# Fitting a helical minibinder to a DUF302 protein

How do you cover an oily patch of protein when charged and polar groups lie right beside it? This site on the DUF302 domain-containing protein from Petrocella atlantisensis mixes phenylalanines and a methionine with lysines, asparagines and exposed backbone. A 64-residue minibinder meets it with its second and third helices.

Target sequence: MNTIYKVQTDKSIFNAKNDLVNNLKTIGFGVLFELNFKDKVEEKGFKLANNFIMMDVCNPSTASEILTQNIEMGYILPCKVVIYENNDQRYVGLLKPTIMVDLISTEYRKIAQEIEEKMINAINLSA

Starting binder: DEEADRFDVDKYTDDELHIIMLQLVEQVLMLLDLQDEEGENPGVEKRIRTNLRMINKIMNKLAQ

Here is the predicted structure of the unmutated complex.
Amino acid sequence: MNTIYKVQTDKSIFNAKNDLVNNLKTIGFGVLFELNFKDKVEEKGFKLANNFIMMDVCNPSTASEILTQNIEMGYILPCKVVIYENNDQRYVGLLKPTIMVDLISTEYRKIAQEIEEKMINAINLSA
Amino acid sequence: DEEADRFDVDKYTDDELHIIMLQLVEQVLMLLDLQDEEGENPGVEKRIRTNLRMINKIMNKLAQ
Repeated sequence: MNTIYKVQTDKSIFNAKNDLVNNLKTIGFGVLFELNFKDKVEEKGFKLANNFIMMDVCNPSTASEILTQNIEMGYILPCKVVIYENNDQRYVGLLKPTIMVDLISTEYRKIAQEIEEKMINAINLSA
Repeated sequence: DEEADRFDVDKYTDDELHIIMLQLVEQVLMLLDLQDEEGENPGVEKRIRTNLRMINKIMNKLAQ
């Protein structure tokens, strides 16, 4: 079972990121945190050839429902998406919610499957 | 860099390499913040460079 969902894109990572943010918004997910790792390390004098955008994304009503039932689910929320280059190839990746919730309790697998399916669809539309 | 040289990407699945890479990235971000707060430190600098080399090794493996 793969922990990461990954799809290749021909778009620039910046265009794929912008499309993903918009598509996530249509399913109620907002971006809580975004950072380009390459930009950050280069600001400090190190070199990194590949862009690597890290995003924490959340649907607030779903997160509230889950955390109300089990506050320890906060260890694996919010969901993490990465958008990155590997030389001349570009990818959008998702750390699968279904894998992450099972680390705490299999009780949440069904809601995680619903979330994961929506996020993968948004990723596919954005790639 | 002996630690980066010893890091054997062939011991890990692609999934494991992605997770390790994310951890190495988070460590670099934390160390950069530490240097902003406390100033340059040769040990911290070495750890950053080791992590960046390991990240590059992972990326090269994943591209194969």

Nothing here has been measured: all structures and effects on binding are a model's predictions. Each round makes one substitution in the template, the best design so far.

## The middle of helix 2 and the end of helix 3

Q: Binder Leu29 rests against target Leu35, Phe37, Lys40 and Met54. Should Leu29 to Ala be a priority?

A: Yes, predicted binding rises, and Ala29 enters the template. Alanine touches only target Leu35, but binder Ile19, Val25 and Glu26 gain contacts with target Leu95, Phe52 and Met54, respectively. Less bulk probably lets the helix settle better.

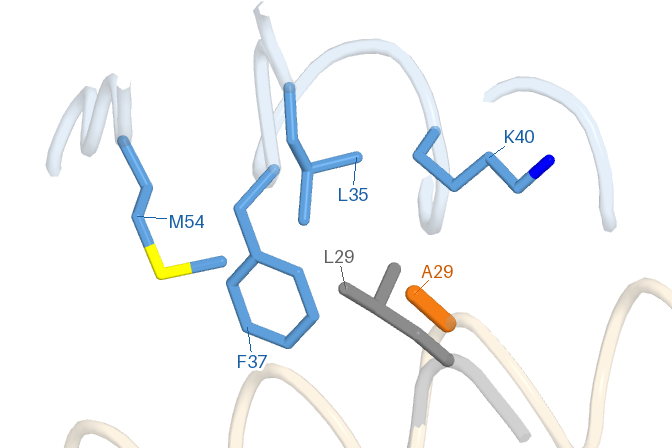
Leu29 to Ala, with the old side chain gray, the new one orange, and target Leu35, Phe37, Lys40 and Met54 blue. Throughout, dashed lines are the polar contacts of just the one model drawn; a bond that most other predictions lack is treated as absent in the text.

Q: Binder Ala63 just grazes target Asn86 and Asn87. After Ala63 to Thr, which way does binding go?

A: Down, in the prediction. Threonine hydrogen-bonds to target Asn86, but binder Ile19 leaves target Leu95 and binder Met59 leaves target Asn50. The new bond may come at the expense of fit elsewhere.

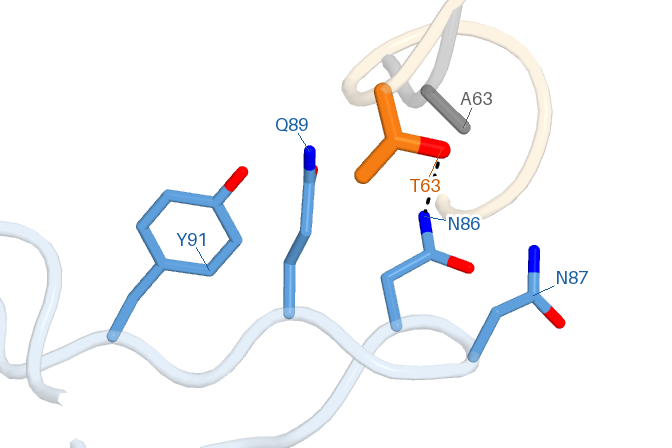
Ala63 to Thr beside target Asn86 and Asn87.

Q: Binder Glu26 lies against target Met54 and forms a salt bridge with target Lys80. Glu26 to Arg: good idea or bad?

A: Bad; modelled binding drops. Arginine bridges to target Asp56 and touches Met54 and Lys80, while binder Leu22 loses that lysine. Placing positive charges together likely costs more than the new bridge repays.

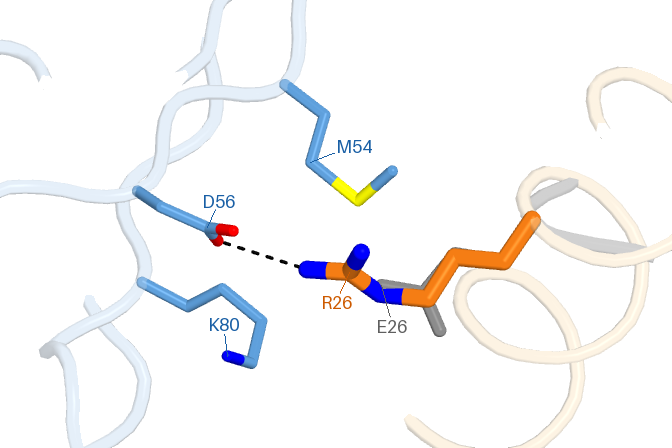
Glu26 to Arg near target Met54, Asp56 and Lys80.

Q: Binder Met59 touches target Asn50, Tyr84 and Asn86, with a backbone hydrogen bond to Asn86. Is Met59 to Arg enhancing, neutral or detrimental?

A: Strongly detrimental to computed affinity. Arginine keeps target Asn50 and bonds to the backbone of Glu85, but gives up Tyr84 and Asn86. A charged tip seems a poor replacement for methionine against the aromatic ring.

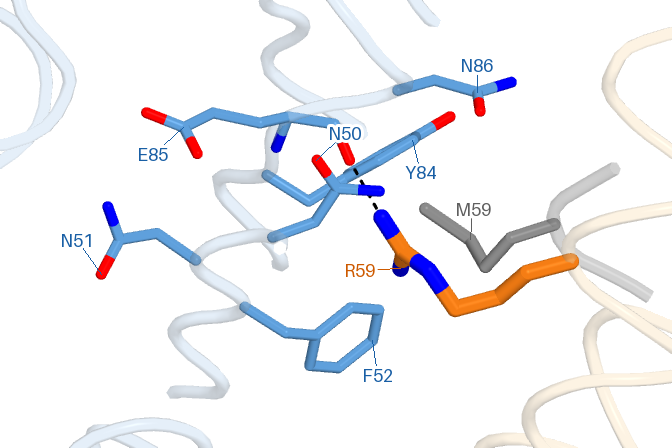
Met59 to Arg among target Asn50, Tyr84, Glu85 and Asn86.

## Around the target's phenylalanines

Q: Binder Leu22 sits against target Phe52 and Lys80. Does Leu22 to Ala deserve priority?

A: No, predicted binding falls steeply. Alanine only brushes target Met54 and Lys80. Leucine's length is probably needed to cover this part of the target's strands.

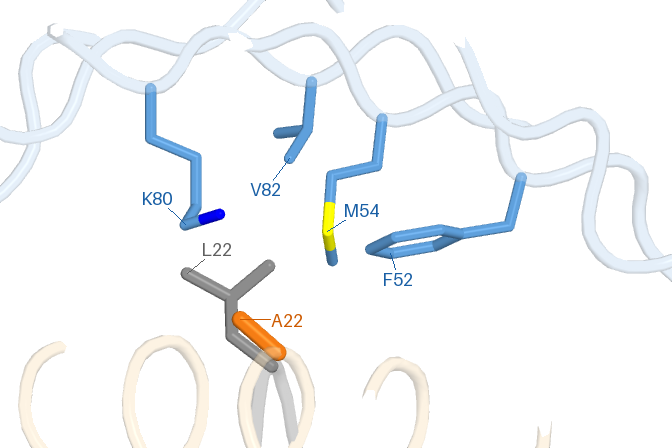
Leu22 to Ala facing target Phe52, Met54 and Lys80.

Q: Binder Glu45, on helix 3, touches Phe46 in a target loop. After Glu45 to Gln, does binding go up or down?

A: It is predicted to go up, so the template takes Gln45. Glutamine touches the same ring, and binder Ala29 now reaches target Lys40. A neutral amide may be easier to place beside an aromatic ring than a charge, though the contacts explain little.

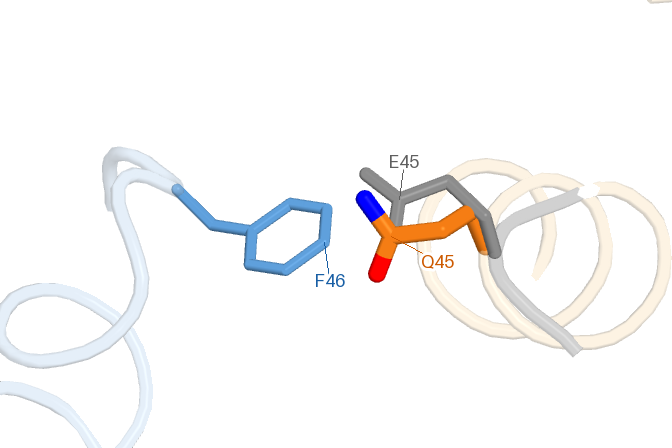
Glu45 to Gln beside target Phe46.

Q: Binder Val25 meets target Phe37 and Phe52. Is Val25 to Ala a good idea or a bad one?

A: A bad one; expected affinity drops. Alanine still meets both rings, and binder Asp15, His18 and Leu22 gain contacts. However, binder Ala29 loses target Lys40, and binder Met59 stops packing against target Tyr84 and Asn86. Valine may help set the binder's angle.

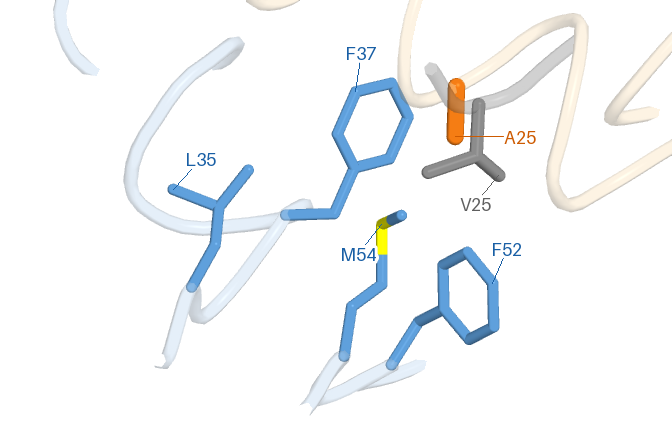
Val25 to Ala near target Phe37 and Phe52.

Q: Binder Ala29 touches target Leu35 and Lys40. How would you classify Ala29 to Leu: enhancing, neutral or detrimental?

A: Highly detrimental in the model. Leucine contacts target Leu35, Phe37 and Met54, but binder Val25 shifts from target Phe52 to Met54, binder Glu26 leaves that methionine, and binder Asp33 loses its salt bridge to target Lys40. As the first round suggests, bulk here seems to displace its neighbours.

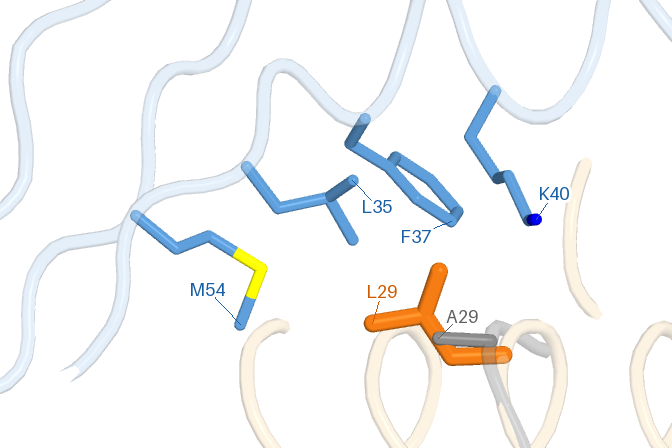
Ala29 to Leu among target Leu35, Phe37, Lys40 and Met54.

Q: Binder Leu32 nestles among target Lys40, Val41, Lys44 and Phe46. Should you prioritize Leu32 to Asn?

A: No, predicted binding is far weaker. The model cannot place this variant reliably, so its contacts are unknown. A short polar amide presumably suits this niche of oily groups and lysine stems poorly.

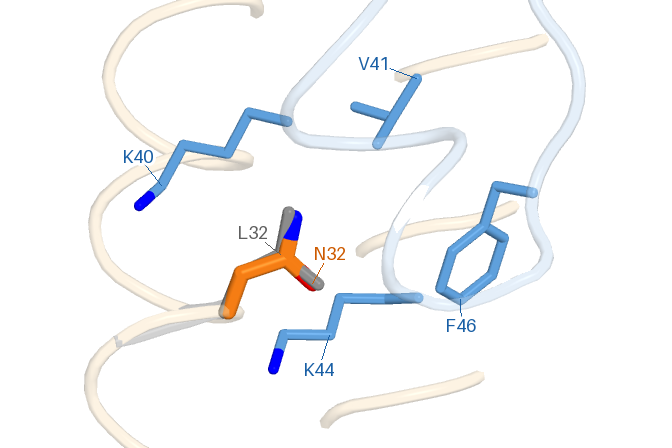
Leu32 to Asn, overlaid on the template's pose, with target Lys40, Val41, Lys44 and Phe46.

## Along the target's strands and amino terminus

Q: Binder Glu26 touches target Met54 and pairs with target Lys80. After Glu26 to Leu, does binding rise or fall?

A: Computed binding falls. Leucine keeps the methionine contact but cannot form the salt bridge, which suggests that the negative charge itself is useful.

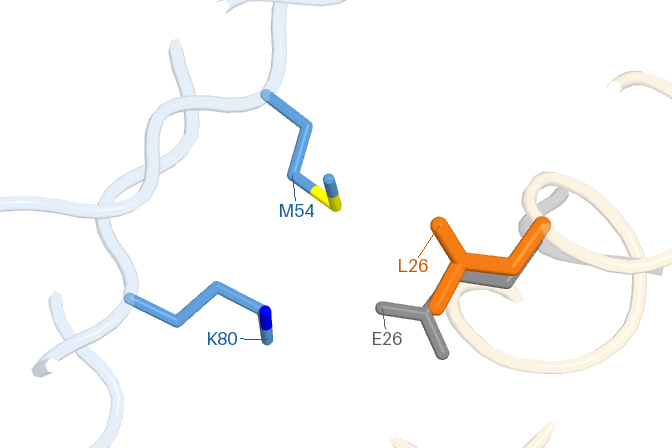
Glu26 to Leu beside target Met54 and Lys80.

Q: Binder Asp15 touches target Asn2 and Thr3, hydrogen-bonding to the latter's backbone. Asp15 to Asn: good move or bad?

A: Bad; predicted affinity drops. Asparagine keeps those contacts and adds bonds to target Thr3 and the backbone of target Met1, so the local contacts do not explain the decline. Farther off, binder Ala29 and Met59 lose target Lys40 and Asn50, respectively.

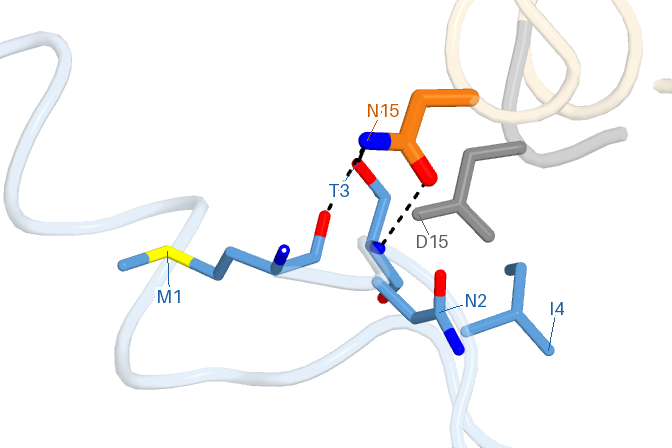
Asp15 to Asn near target Met1, Asn2 and Thr3.

Q: Binder Glu26 has its partners in target Met54 and Lys80. Is Glu26 to Lys enhancing, neutral or detrimental?

A: Detrimental to modelled affinity. Lysine retains target Met54 but puts a positive charge near target Lys80, probably turning attraction into repulsion. Binder Ala29 also loses target Lys40.

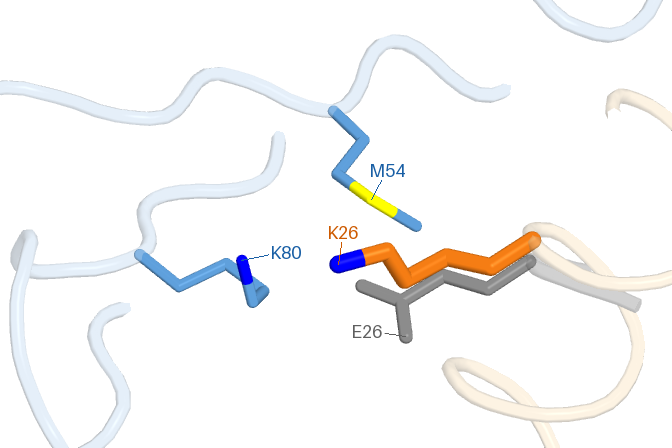
Glu26 to Lys facing target Met54 and Lys80.

Q: In the template carrying Gln45, binder Glu26 contacts target Met54 and Lys80. Is Glu26 to Arg worth prioritizing here?

A: No, expected binding falls. Arginine again bridges to target Asp56 while crowding target Lys80, and binder Leu22 and Ala29 lose their lysine contacts. Every replacement tried here removes the bridge to target Lys80, the likely common cost.

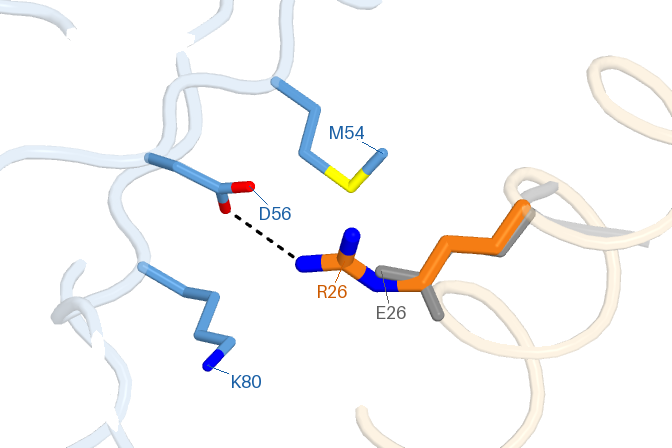
Glu26 to Arg with target Met54, Asp56 and Lys80.

Q: Binder Met59 lies along target Asn50, Tyr84 and Asn86. Where does binding go after Met59 to Thr?

A: Sharply down, the model predicts. Threonine scarcely reaches target Asn50 and Asn86, losing Tyr84 and the backbone hydrogen bond, while binder Ala29 leaves target Lys40. Together with the arginine result, this suggests a need for both length and nonpolar character.

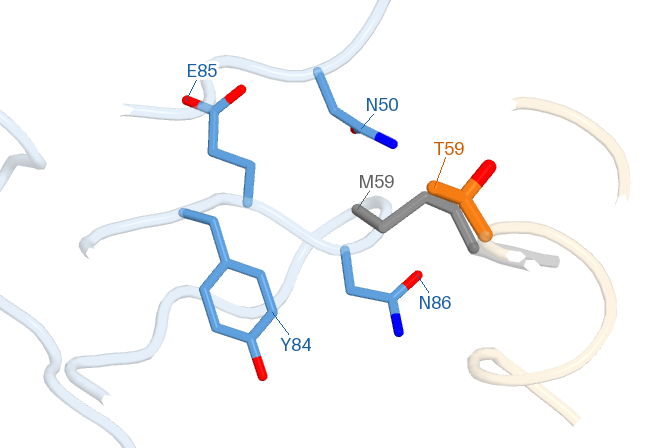
Met59 to Thr near target Asn50, Tyr84 and Asn86.

Q: Binder His18 leans on target Ile4. His18 to Asp: good idea or bad?

A: Good; predicted affinity rises, and Asp18 joins the template. Aspartate forms a salt bridge with target Lys6 and a hydrogen bond with target Tyr84. Binder Asp15 and Ile19 engage target Ile4, and binder Met21 reaches target Tyr84, though contacts with target Leu95 and Asn50 lapse. The new charge pair probably anchors this end of the helix.

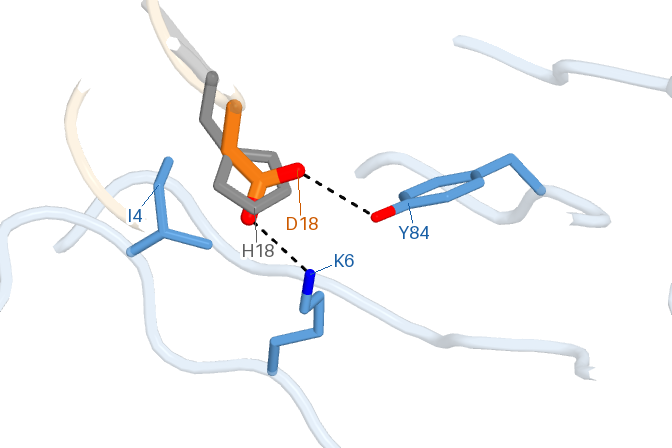
His18 to Asp among target Ile4, Lys6 and Tyr84.

Q: Binder Asp15 now touches target Asn2 and Thr3, bonding to the Thr3 side chain and the backbones of Thr3 and Ile4. Is Asp15 to Asn enhancing, neutral or detrimental on this template?

A: Detrimental to computed binding. Asparagine keeps the backbone bonds and touches target Asn2 and Ile4, but loses the Thr3 side-chain bond. Since the earlier asparagine makes that bond and also fares worse, lost charge is the more consistent explanation.

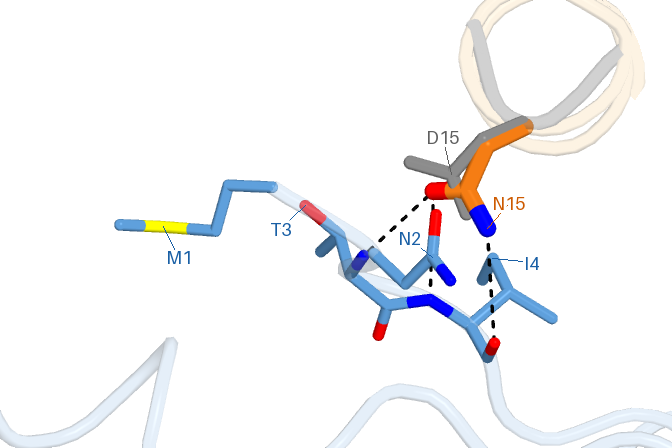
Asp15 to Asn beside target Asn2, Thr3 and Ile4.

Q: Binder Asp18 pairs with target Lys6 and bonds to target Tyr84. Should Asp18 to Arg get priority?

A: No, predicted binding falls a long way. Arginine touches target Ile4 and Lys6 but makes neither polar link. Nearby packing rearranges, and binder Asp15 loses a bond to target Thr3. Repulsion from the lysine is a likely cause.

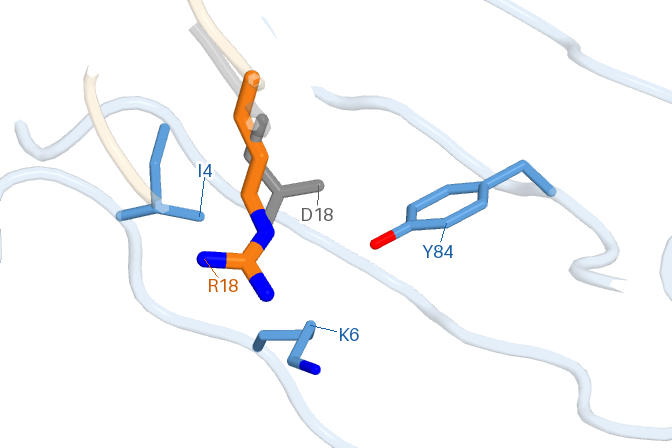
Asp18 to Arg near target Ile4, Lys6 and Tyr84.

## Where the target's helix meets its loop

Q: Binder Leu32 contacts target Lys40, Val41, Lys44 and Phe46. After Leu32 to Tyr, does binding go up or down?

A: Far down, in the prediction. Tyrosine keeps the contacts on the target's helix but misses Phe46. Binder Ile48 also loses that ring, and binder Ala29 loses target Lys40. Tyrosine is probably too bulky for a space that leucine fits.

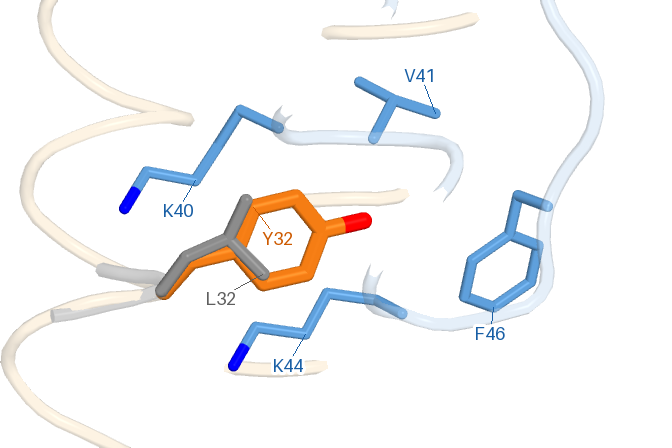
Leu32 to Tyr among target Lys40, Val41, Lys44 and Phe46.

## The whole interface

The best design carries Leu29 to Ala, Glu45 to Gln and His18 to Asp. It is predicted to bind far better than the start, with a confidently modelled interface.

Final binder: DEEADRFDVDKYTDDELDIIMLQLVEQVAMLLDLQDEEGENPGVQKRIRTNLRMINKIMNKLAQ

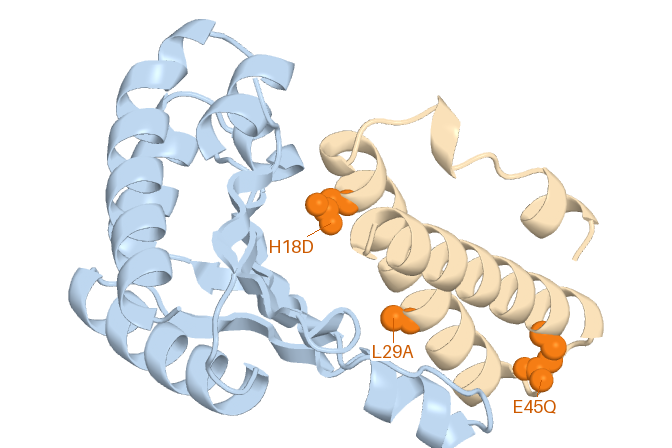
The final complex, with the target pale blue, the binder pale orange and the substituted side chains as orange spheres.

The predictions favor a nonpolar core with carefully sized side chains. Binder Leu22 and Val25 cover target Phe52 and Met54, binder Leu32 fills the niche by target Val41 and Phe46, and binder Met59 reaches target Tyr84 and Asn86. Binder position 29 does better with alanine than leucine. Binder Val28, Ile48, Leu52 and Ile55 complete the cover over target Phe37 and Phe46, though no round tests them.

Around that core, the predictions favor acids facing lysines: binder Asp18 with target Lys6, and binder Glu26 with target Lys80. The untested binder Asp33 and Asp36 pair similarly with target Lys40 and Lys44. Aspartate is also preferred at binder position 15, by the target's amino terminus, and neutral glutamine over glutamate at position 45.

The changes they disfavor on the binder are positive charge at 18 or 26, loss of the acid at 15 or 26, shortening at 22, 25 or 59, arginine at 59, bulk at 29, and a small polar or large aromatic side chain at 32.